The target was a peptidase M1 alanyl aminopeptidase C-terminal domain-containing protein from Gammaproteobacteria: MASSLLLGAVPSRGFHERWSNEPLVIDKWVGVQATSPREDTLDRVIALMGKADFSLRNPNRIRSLIGAFCGANQVCFHAADGRGYRFLADRVLDLDPLNPQIAARLLRSMVRWRRFDSERQRLMRAELSRILDNEVLSADVFEVASKSLED

The starting binder was a 90-residue miniprotein: PSFEEYVSYAVEFVKKLFEKNPNLSEEERLELFLLGLTGAFVYVLENGGKLNFDPSEFSKIKTIEEFREVMLKNFPDQKDEIDEIVKFLQ

Co-folded model of the target and the binder:
């Protein structure tokens, strides 16, 4: 049984300001929030991406925030509305021109879509197809997305 | 996972931070330790494990005294270890 209150209970008021000069602390802090089973966790992840010290060029922050949500938050990433899958696909497309290896690594959170119920299979397959519809993709992202859809 | 594993994870998280920041207040040291401890709880829950306690009680801890009370409530057989953690944070 997972308590949804634990992860939302990590102190958030003033925490970022107090520890802004310690990247390892901020990395851990965003990671704990990203793995919260709270219903509003994805909204919190998006808000943390809006902070001034977030950058798509910072691999540690990408892993601790986006990677943790997509790879470790099974409850929220696989929410029935498909928002987690859309979020992942959008971040893969954002990252692909900047760091294709990281983009491809993130995309691996969606490659085992066949193991899920038919609804989630449809949602994940749709996002993989949307990624492949882009005219410009790195070899790294193309390989992961195309192989995940192969029979 | 055991009490010792949660504590070990939290200690490893804060060890270098305390060395790098020797002038932290007691409250700041506690805040960092709680972050490490909560991270260990999250890891267990995300890997399909269960906690034998209500982790939400840790969210309201602001003082060493509150920390001691919550830890003793949830790990009543670990008094000596909890006292050592308190000394470590002070």
């Amino acid at each position: 049984m997972a308590s949804s209150l634990l992860l939302g209970a990590v102190p958030s008021r003033g925490f970022h300001e107090r520890w802004s000069n310690e990247p390892l602390v901020i990395d851990k802090w965003v990671g704990v929030q990203a793995t919260s089973p709270r219903e509003d966790t994805l909204d919190r992840v998006i808000a943390l991406m809006g902070k001034a010290d977030f950058s798509l060029r910072n691999p540690n922050r990408i892993r601790s925030l986006i990677g943790a949500f997509c790879g470790a938050n099974q409850v929220c990433f696989h929410a029935a509305d498909g928002r987690g899958y859309r979020f992942l696909a959008d971040r893969v497309l954002d990252l692909d021109p900047l760091n294709p290896q990281i983009a491809a690594r993130l995309l691996r959170s969606m490659v085992r879509w066949r193991r899920f119920d038919s609804e989630r299979q449809r949602l994940m397959r749709a996002e993989l197809s949307r990624i492949l519809d882009n005219e410009v993709l790195s070899a790294d992202v193309f390989e992961v997305a195309s192989k995940s859809l192969e029979d | 996972p055991s009490f010792e594993e949660y504590v070990s994870y939290a200690v490893e998280f804060v060890k270098k931070l305390f060395e790098k920041n020797p002038n932290l207040s007691e409250e700041e040291r506690l805040e960092l330790f709680l972050l490490g401890l909560t991270g260990a709880f999250v890891y267990v829950l995300e890997n399909g494990g269960k906690l034998n306690f209500d982790p939400s009680e840790f969210s309201k801890i602001k003082t060493i005294e509150e920390f001691r009370e919550v830890m003793l409530k949830n790990f009543p057989d670990q008094k000596d270890e909890i006292d050592e953690i308190v000394k470590f944070l002070q």

The site was a largely helical surface where the target's Leu6, Phe15, Trp19, Val25 and Trp29 offered nonpolar side chains, alongside charged Arg18, Glu22 and Lys28. The binder laid its second helix across this surface, supported by its first and third. All structures and binding effects were computed, and none was measured. Each mutant was made from the best binder so far, called the parent sequence.

The first mutant combined Leu32→Phe and Ser59→Thr. Leu32, in helix 2, rested against target Trp19 and Val25, while Ser59, in helix 3, had no lasting contact. Relative to the parent sequence, this mutant was predicted to bind far worse. It had no reliable docked position, perhaps because a rigid ring could not fit the space leucine occupied.

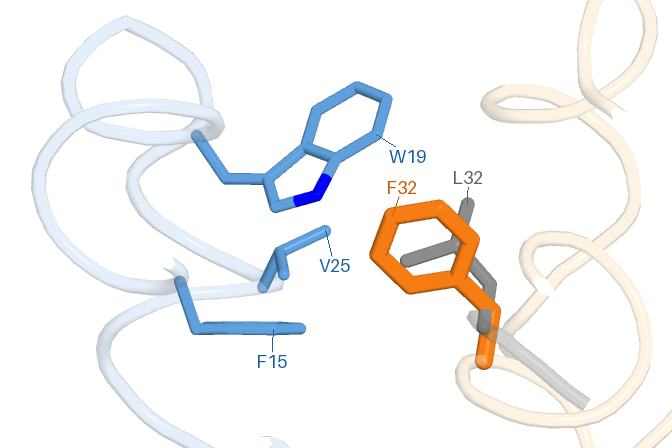
Leu32→Phe near target Phe15, Trp19 and Val25, with the old side chain gray, the new one orange and target residues blue. Here and below, any dashes link polar atoms that lie close in one sampled model; the text counts only contacts that most of the models share.

Leu32→Glu changed the same position and came with Pro55→Tyr, where the helix 3 proline touched target Leu6. The computed effect on binding was strongly detrimental. The placement became uncertain. Burying a carboxylate against nonpolar groups costs it its water, a plausible cause, though the tyrosine may have contributed.

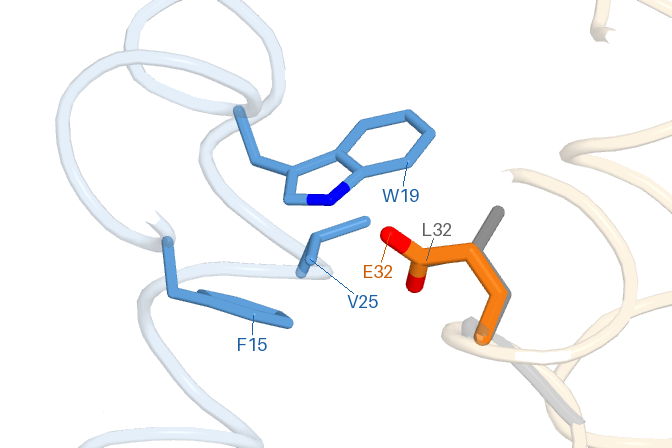
Leu32→Glu laid onto the parent's pose, near target Phe15, Trp19 and Val25.

Glu31→Leu and Val42→Met both lay in helix 2. Glu31 touched target Phe15, formed a salt bridge with Arg18 and hydrogen-bonded to Trp19, whereas Val42 only grazed target Leu6, Val32 and Thr35. The pair was expected to leave the complex about as strong as before, and the parent sequence stayed. The binder shifted: Leu31 met target Val10 and Phe15, and Met42 reached Leu5, Gly31, Val32 and Thr35. New nonpolar contact may have offset the lost polar bonds, which included one from binder Asn21 to target Glu22.

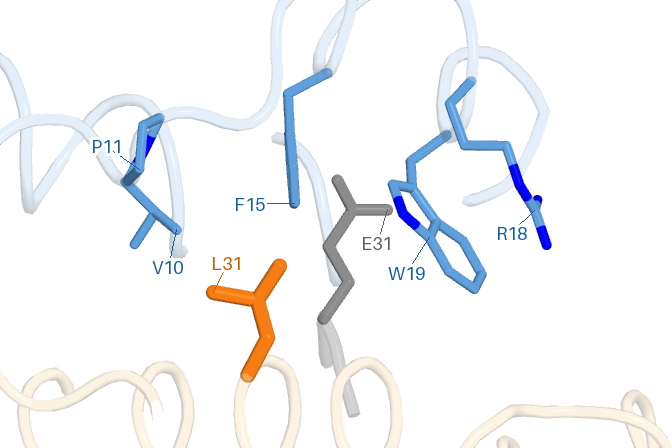
Glu31→Leu near target Val10, Phe15, Arg18 and Trp19.

Leu32→Ile altered the side chain facing target Trp19 and Val25, and Glu46→Asp shortened one in helix 2 that lay against target Thr35. With both present, the binder's hold was predicted to loosen. Ile32 kept both contacts and added target Phe15, but Asp46 only brushed Thr35 and Ala72. That lost reach may have mattered, as may the lower helix propensity of both new residues.

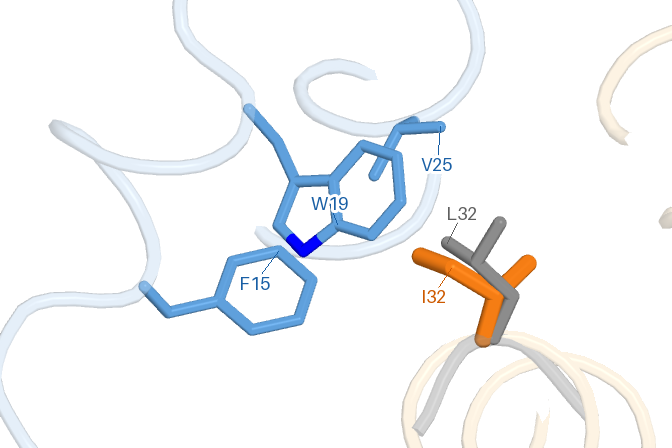
Leu32→Ile near target Phe15, Trp19 and Val25.

Tyr9→Val and Phe13→Asn removed two rings from helix 1, and Val42→Ile enlarged a side chain that hardly met the target. Tyr9 hydrogen-bonded to target Lys28, and Phe13 lay against the same lysine. The binder bearing these mutations engaged the target less tightly in the predictions. Asn13 still touched Lys28 and Ile42 met target Leu6 and Thr35, but Val9 made no stable contact, and binder Glu31 lost its bond to target Trp19. The two missing hydrogen bonds offered a likely explanation.

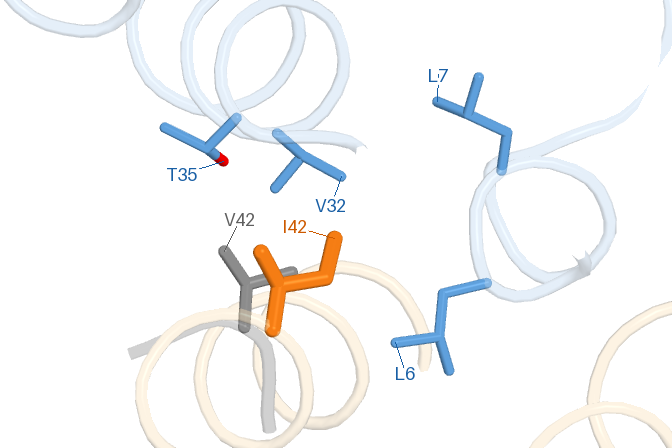
Val42→Ile near target Leu6, Leu7, Val32 and Thr35.

Leu32→Glu returned with Leu35→Arg and Leu45→Met, all in helix 2. Leu32 faced target Trp19 and Val25, Leu35 sat against Phe15, Lys28 and Trp29, and Leu45 skimmed Ala2. Compared with the parent sequence, this mutant was expected to bind much worse. No dependable complex emerged, probably because two charges now occupied the nonpolar middle of the interface, with the arginine also near target Lys28.

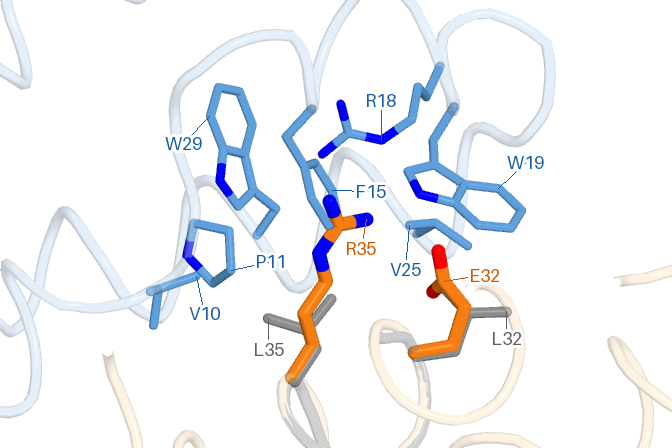
Leu35→Arg and Leu32→Glu laid onto the parent's pose, near target Phe15, Trp19, Val25 and Trp29.

Val42→Ala trimmed the valine that grazed the target, and Glu46→Ile replaced the acid lying against target Thr35. The predicted effect on binding was favorable, and this mutant became the parent sequence. Ala42 settled against target Leu6, and Ile46 kept the Thr35 contact. A nonpolar side chain may have suited the threonine's methyl group better than an acid did, although the alanine's share could not be separated.

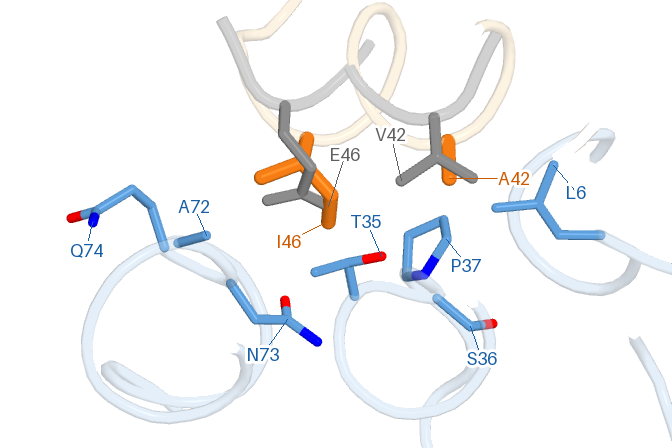
Glu46→Ile and Val42→Ala near target Leu6, Thr35, Ser36 and Pro37.

Leu24→Phe changed a binder loop residue resting on target Trp19, while Glu31→Arg reversed the charge of the residue that bridged to target Arg18 and contacted Phe15 and Trp19. Together they were expected to weaken the complex greatly. The binder could not be placed with confidence. Since neutral leucine had been tolerated at 31 alongside Met42, repulsion from Arg18 seemed likelier than loss of the salt bridge alone. The loop's new ring may also have fitted poorly.

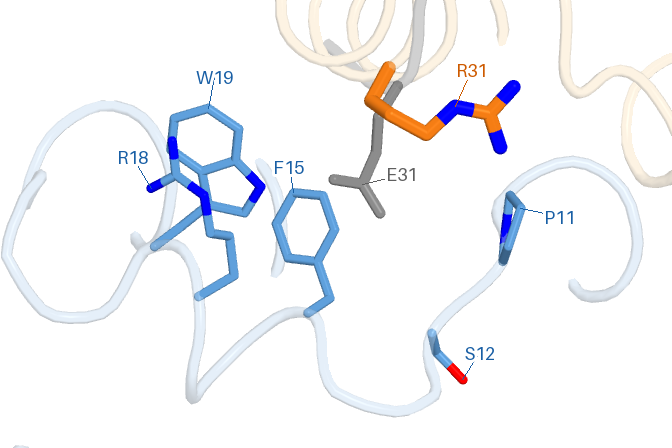
Glu31→Arg near target Phe15, Arg18 and Trp19.

Phe13→Gln removed the ring beside target Lys28, and Ala42→Leu enlarged the residue touching target Leu6. With these in place, the predicted hold loosened sharply, and no trustworthy arrangement remained. Bulk at 42 was an incomplete explanation, since methionine had been accommodated there. Both polar replacements of Phe13 had now appeared in poorer mutants, suggesting that its ring mattered.

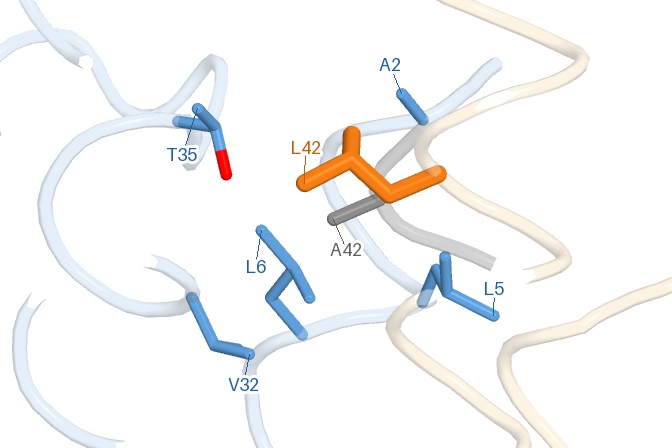
Ala42→Leu near target Leu5, Leu6, Val32 and Thr35.

Leu24→His and Leu32→Glu changed two leucines touching target Trp19, the latter also touching Val25. They came with Gly39→Met, at a helix 2 glycine that scarcely reached target Val32. The binder bearing all three was modelled to engage the target far less tightly than the parent sequence. Its docking was unresolved, as in both earlier mutants with Glu32, so the result said little about histidine or methionine.

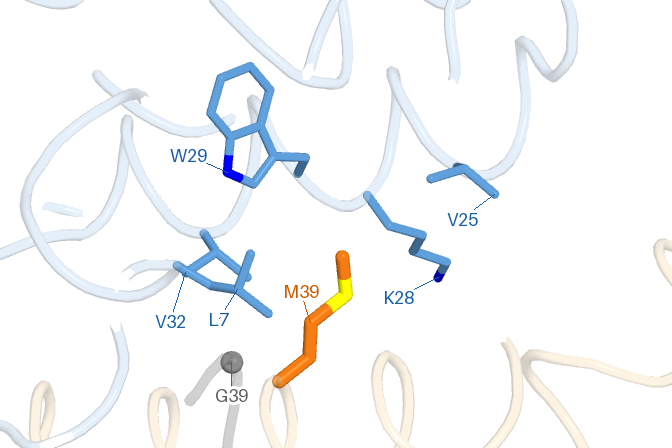
Gly39→Met near target Lys28, Trp29 and Val32.

Leu35→Phe and Ile46→Phe put two rings on helix 2. In this parent sequence, Leu35 contacted target Lys28, Trp29 and Val32, and Ile46 only Thr35. The mutant was predicted to bind better, and both mutations were carried forward. Phe35 lay against target Pro11, Phe15, Lys28 and Trp29, while Phe46 spread across Leu6, Val32, Thr35, Ser36 and Pro37. Binder Leu17 also gained contact with target Leu24. The rings probably covered surface that the smaller side chains had left open, and either or both could have supplied the gain.

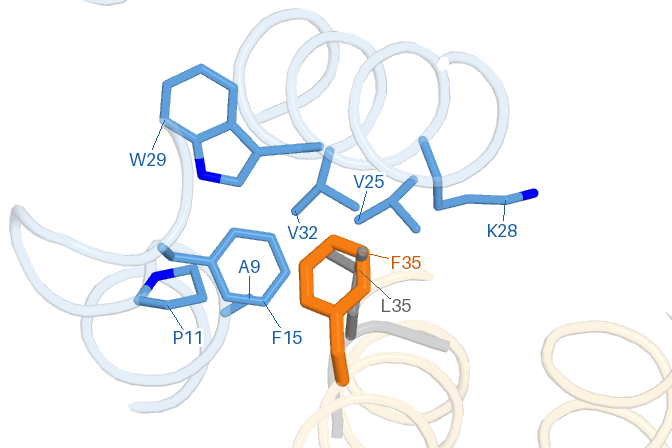
Leu35→Phe near target Pro11, Phe15, Lys28 and Trp29.

Asn21→Arg, Glu28→Trp and Leu32→Phe came together. Asn21, in a loop, hydrogen-bonded to target Glu22. Glu28, in helix 2, touched target Trp19, and Leu32 touched Trp19 and Val25. The computed effect on binding was severely detrimental, leaving no credible binding geometry. Two larger rings may have crowded Trp19, consistent with the earlier Phe32 mutant.

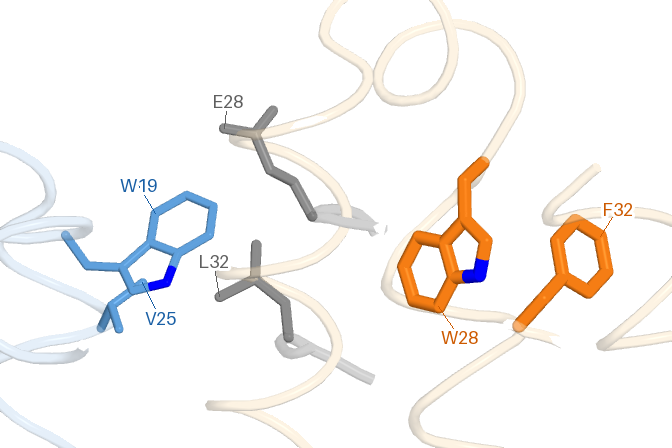
Leu32→Phe and Glu28→Trp laid onto the parent's pose, near target Trp19 and Val25.

Gly39→Val, Asn52→Asp and Ser59→Val changed three little-used positions. Gly39 and the loop residue Asn52 had no persistent target contact, and Ser59 just brushed target Gly8. The set was expected to strengthen the complex, and it gave the new parent sequence. Val39 met target Lys28 and Val32, Val59 met Ala9, and Asp52 stayed out of contact. Elsewhere, binder Tyr43 and Pro55 picked up target Val32 and Leu6, respectively. The valines plausibly filled small gaps, though neither was tested alone.

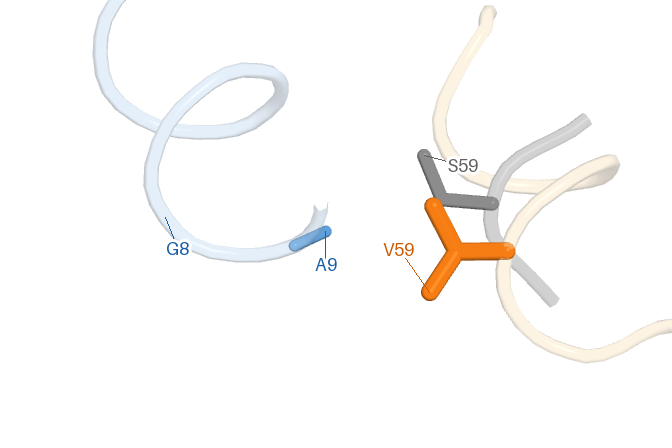
Ser59→Val near target Gly8 and Ala9.

Lys16→Tyr changed a helix 1 residue lying against target Leu24, and Leu24→Ile changed the binder's own leucine beside target Trp19. With both present, the hold was predicted to loosen considerably. Each new residue kept its partner, but binder Phe13, Leu17 and Glu28 lost contact with target Lys28, Leu24 and Trp19, respectively. Either the ring or isoleucine's branch near the backbone may have displaced these neighbors.

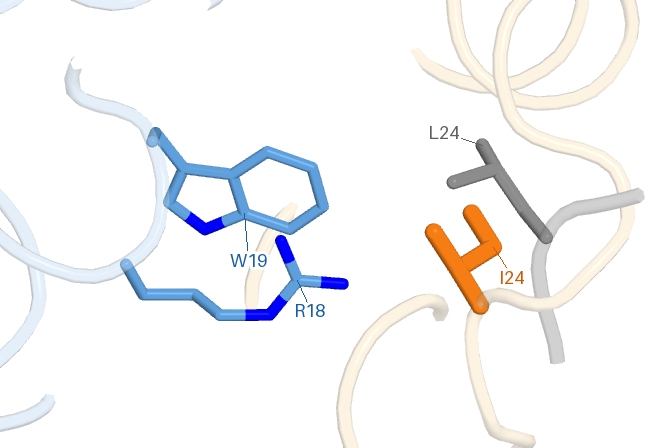
Leu24→Ile near target Arg18 and Trp19.

Leu24→Val shortened the loop residue on target Trp19, and Val59→Gly removed the side chain touching target Ala9. The binder bearing them was expected to engage the target much less tightly. Val24 still reached Trp19, but Gly59 barely met Ala9, and binder Leu32 and Pro55 lost target Val25 and Leu6, respectively. Packing appeared to have slackened at both ends of the site, and glycine may also have destabilized helix 3.

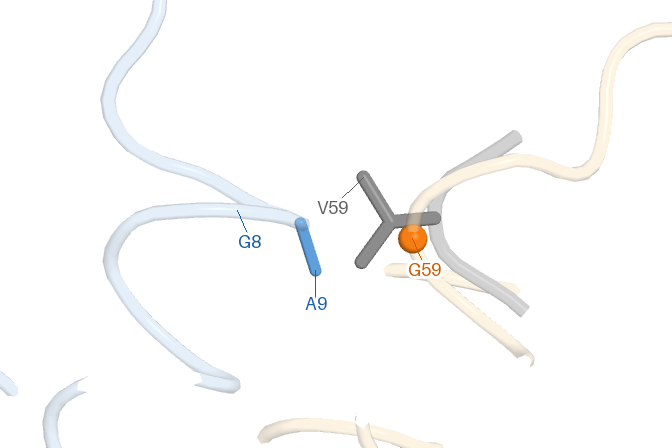
Val59→Gly near target Gly8 and Ala9.

Glu31→Arg was combined with Phe35→Leu and Phe46→Trp. Glu31 contacted target Phe15, Arg18 and Trp19. Phe35 covered target Val10, Pro11, Phe15, Lys28 and Trp29, and Phe46 covered Ser3, Val32, Thr35, Ser36 and Pro37. Relative to the parent sequence, predicted binding was far worse, with no well-defined placement. Leucine at 35 had supported docking before, so suspicion fell mainly on repulsion from target Arg18, with the bulky tryptophan another possibility.

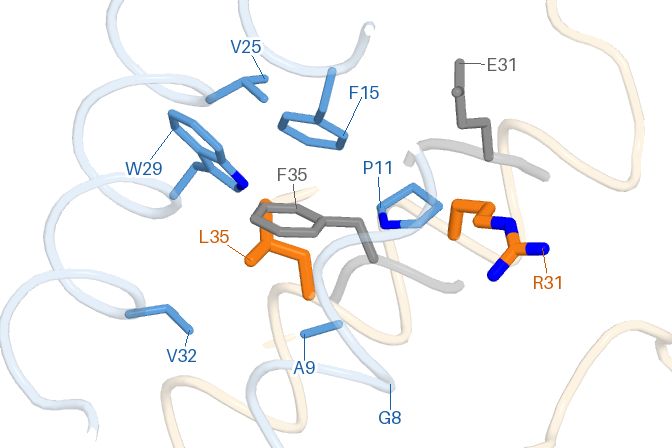
Phe35→Leu and Glu31→Arg near target Pro11, Phe15, Trp19 and Trp29.

The best design overall therefore carried Leu35→Phe, Gly39→Val, Val42→Ala, Glu46→Phe, Asn52→Asp and Ser59→Val. It had a confidently modelled interface and was predicted to bind far better than the starting binder: PSFEEYVSYAVEFVKKLFEKNPNLSEEERLELFLFGLTVAFAYVLFNGGKLDFDPSEFVKIKTIEEFREVMLKNFPDQKDEIDEIVKFLQ

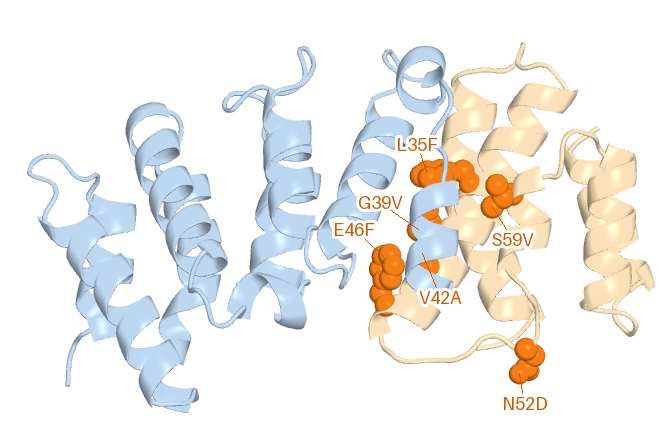
The final complex, with the target pale blue, the binder pale orange and side chains that differ from the start as orange spheres.

The predictions favored a binder with a broad nonpolar face on helix 2: leucine at 32 against target Trp19 and Val25, phenylalanine at 35 against Phe15 and Trp29, and phenylalanine at 46 over Thr35 to Pro37. Small nonpolar residues completed it, with valine at 39 and 59 and alanine at 42. Leucine at 24 beside target Trp19 and the rings of Tyr9 and Phe13 beside target Lys28 were best retained. At the edges, binder Glu31 paired with target Arg18, though it appeared replaceable by leucine, and binder Lys20 and Asn21 met target Glu22.

The predictions disfavored charge at binder positions 32 and 35, arginine at 31, polar residues at 13, glycine at 59, extra bulk around target Trp19, and even conservative replacements of Leu24 or Leu32. Because every mutant carried several mutations, each of these preferences remained an inference from combinations.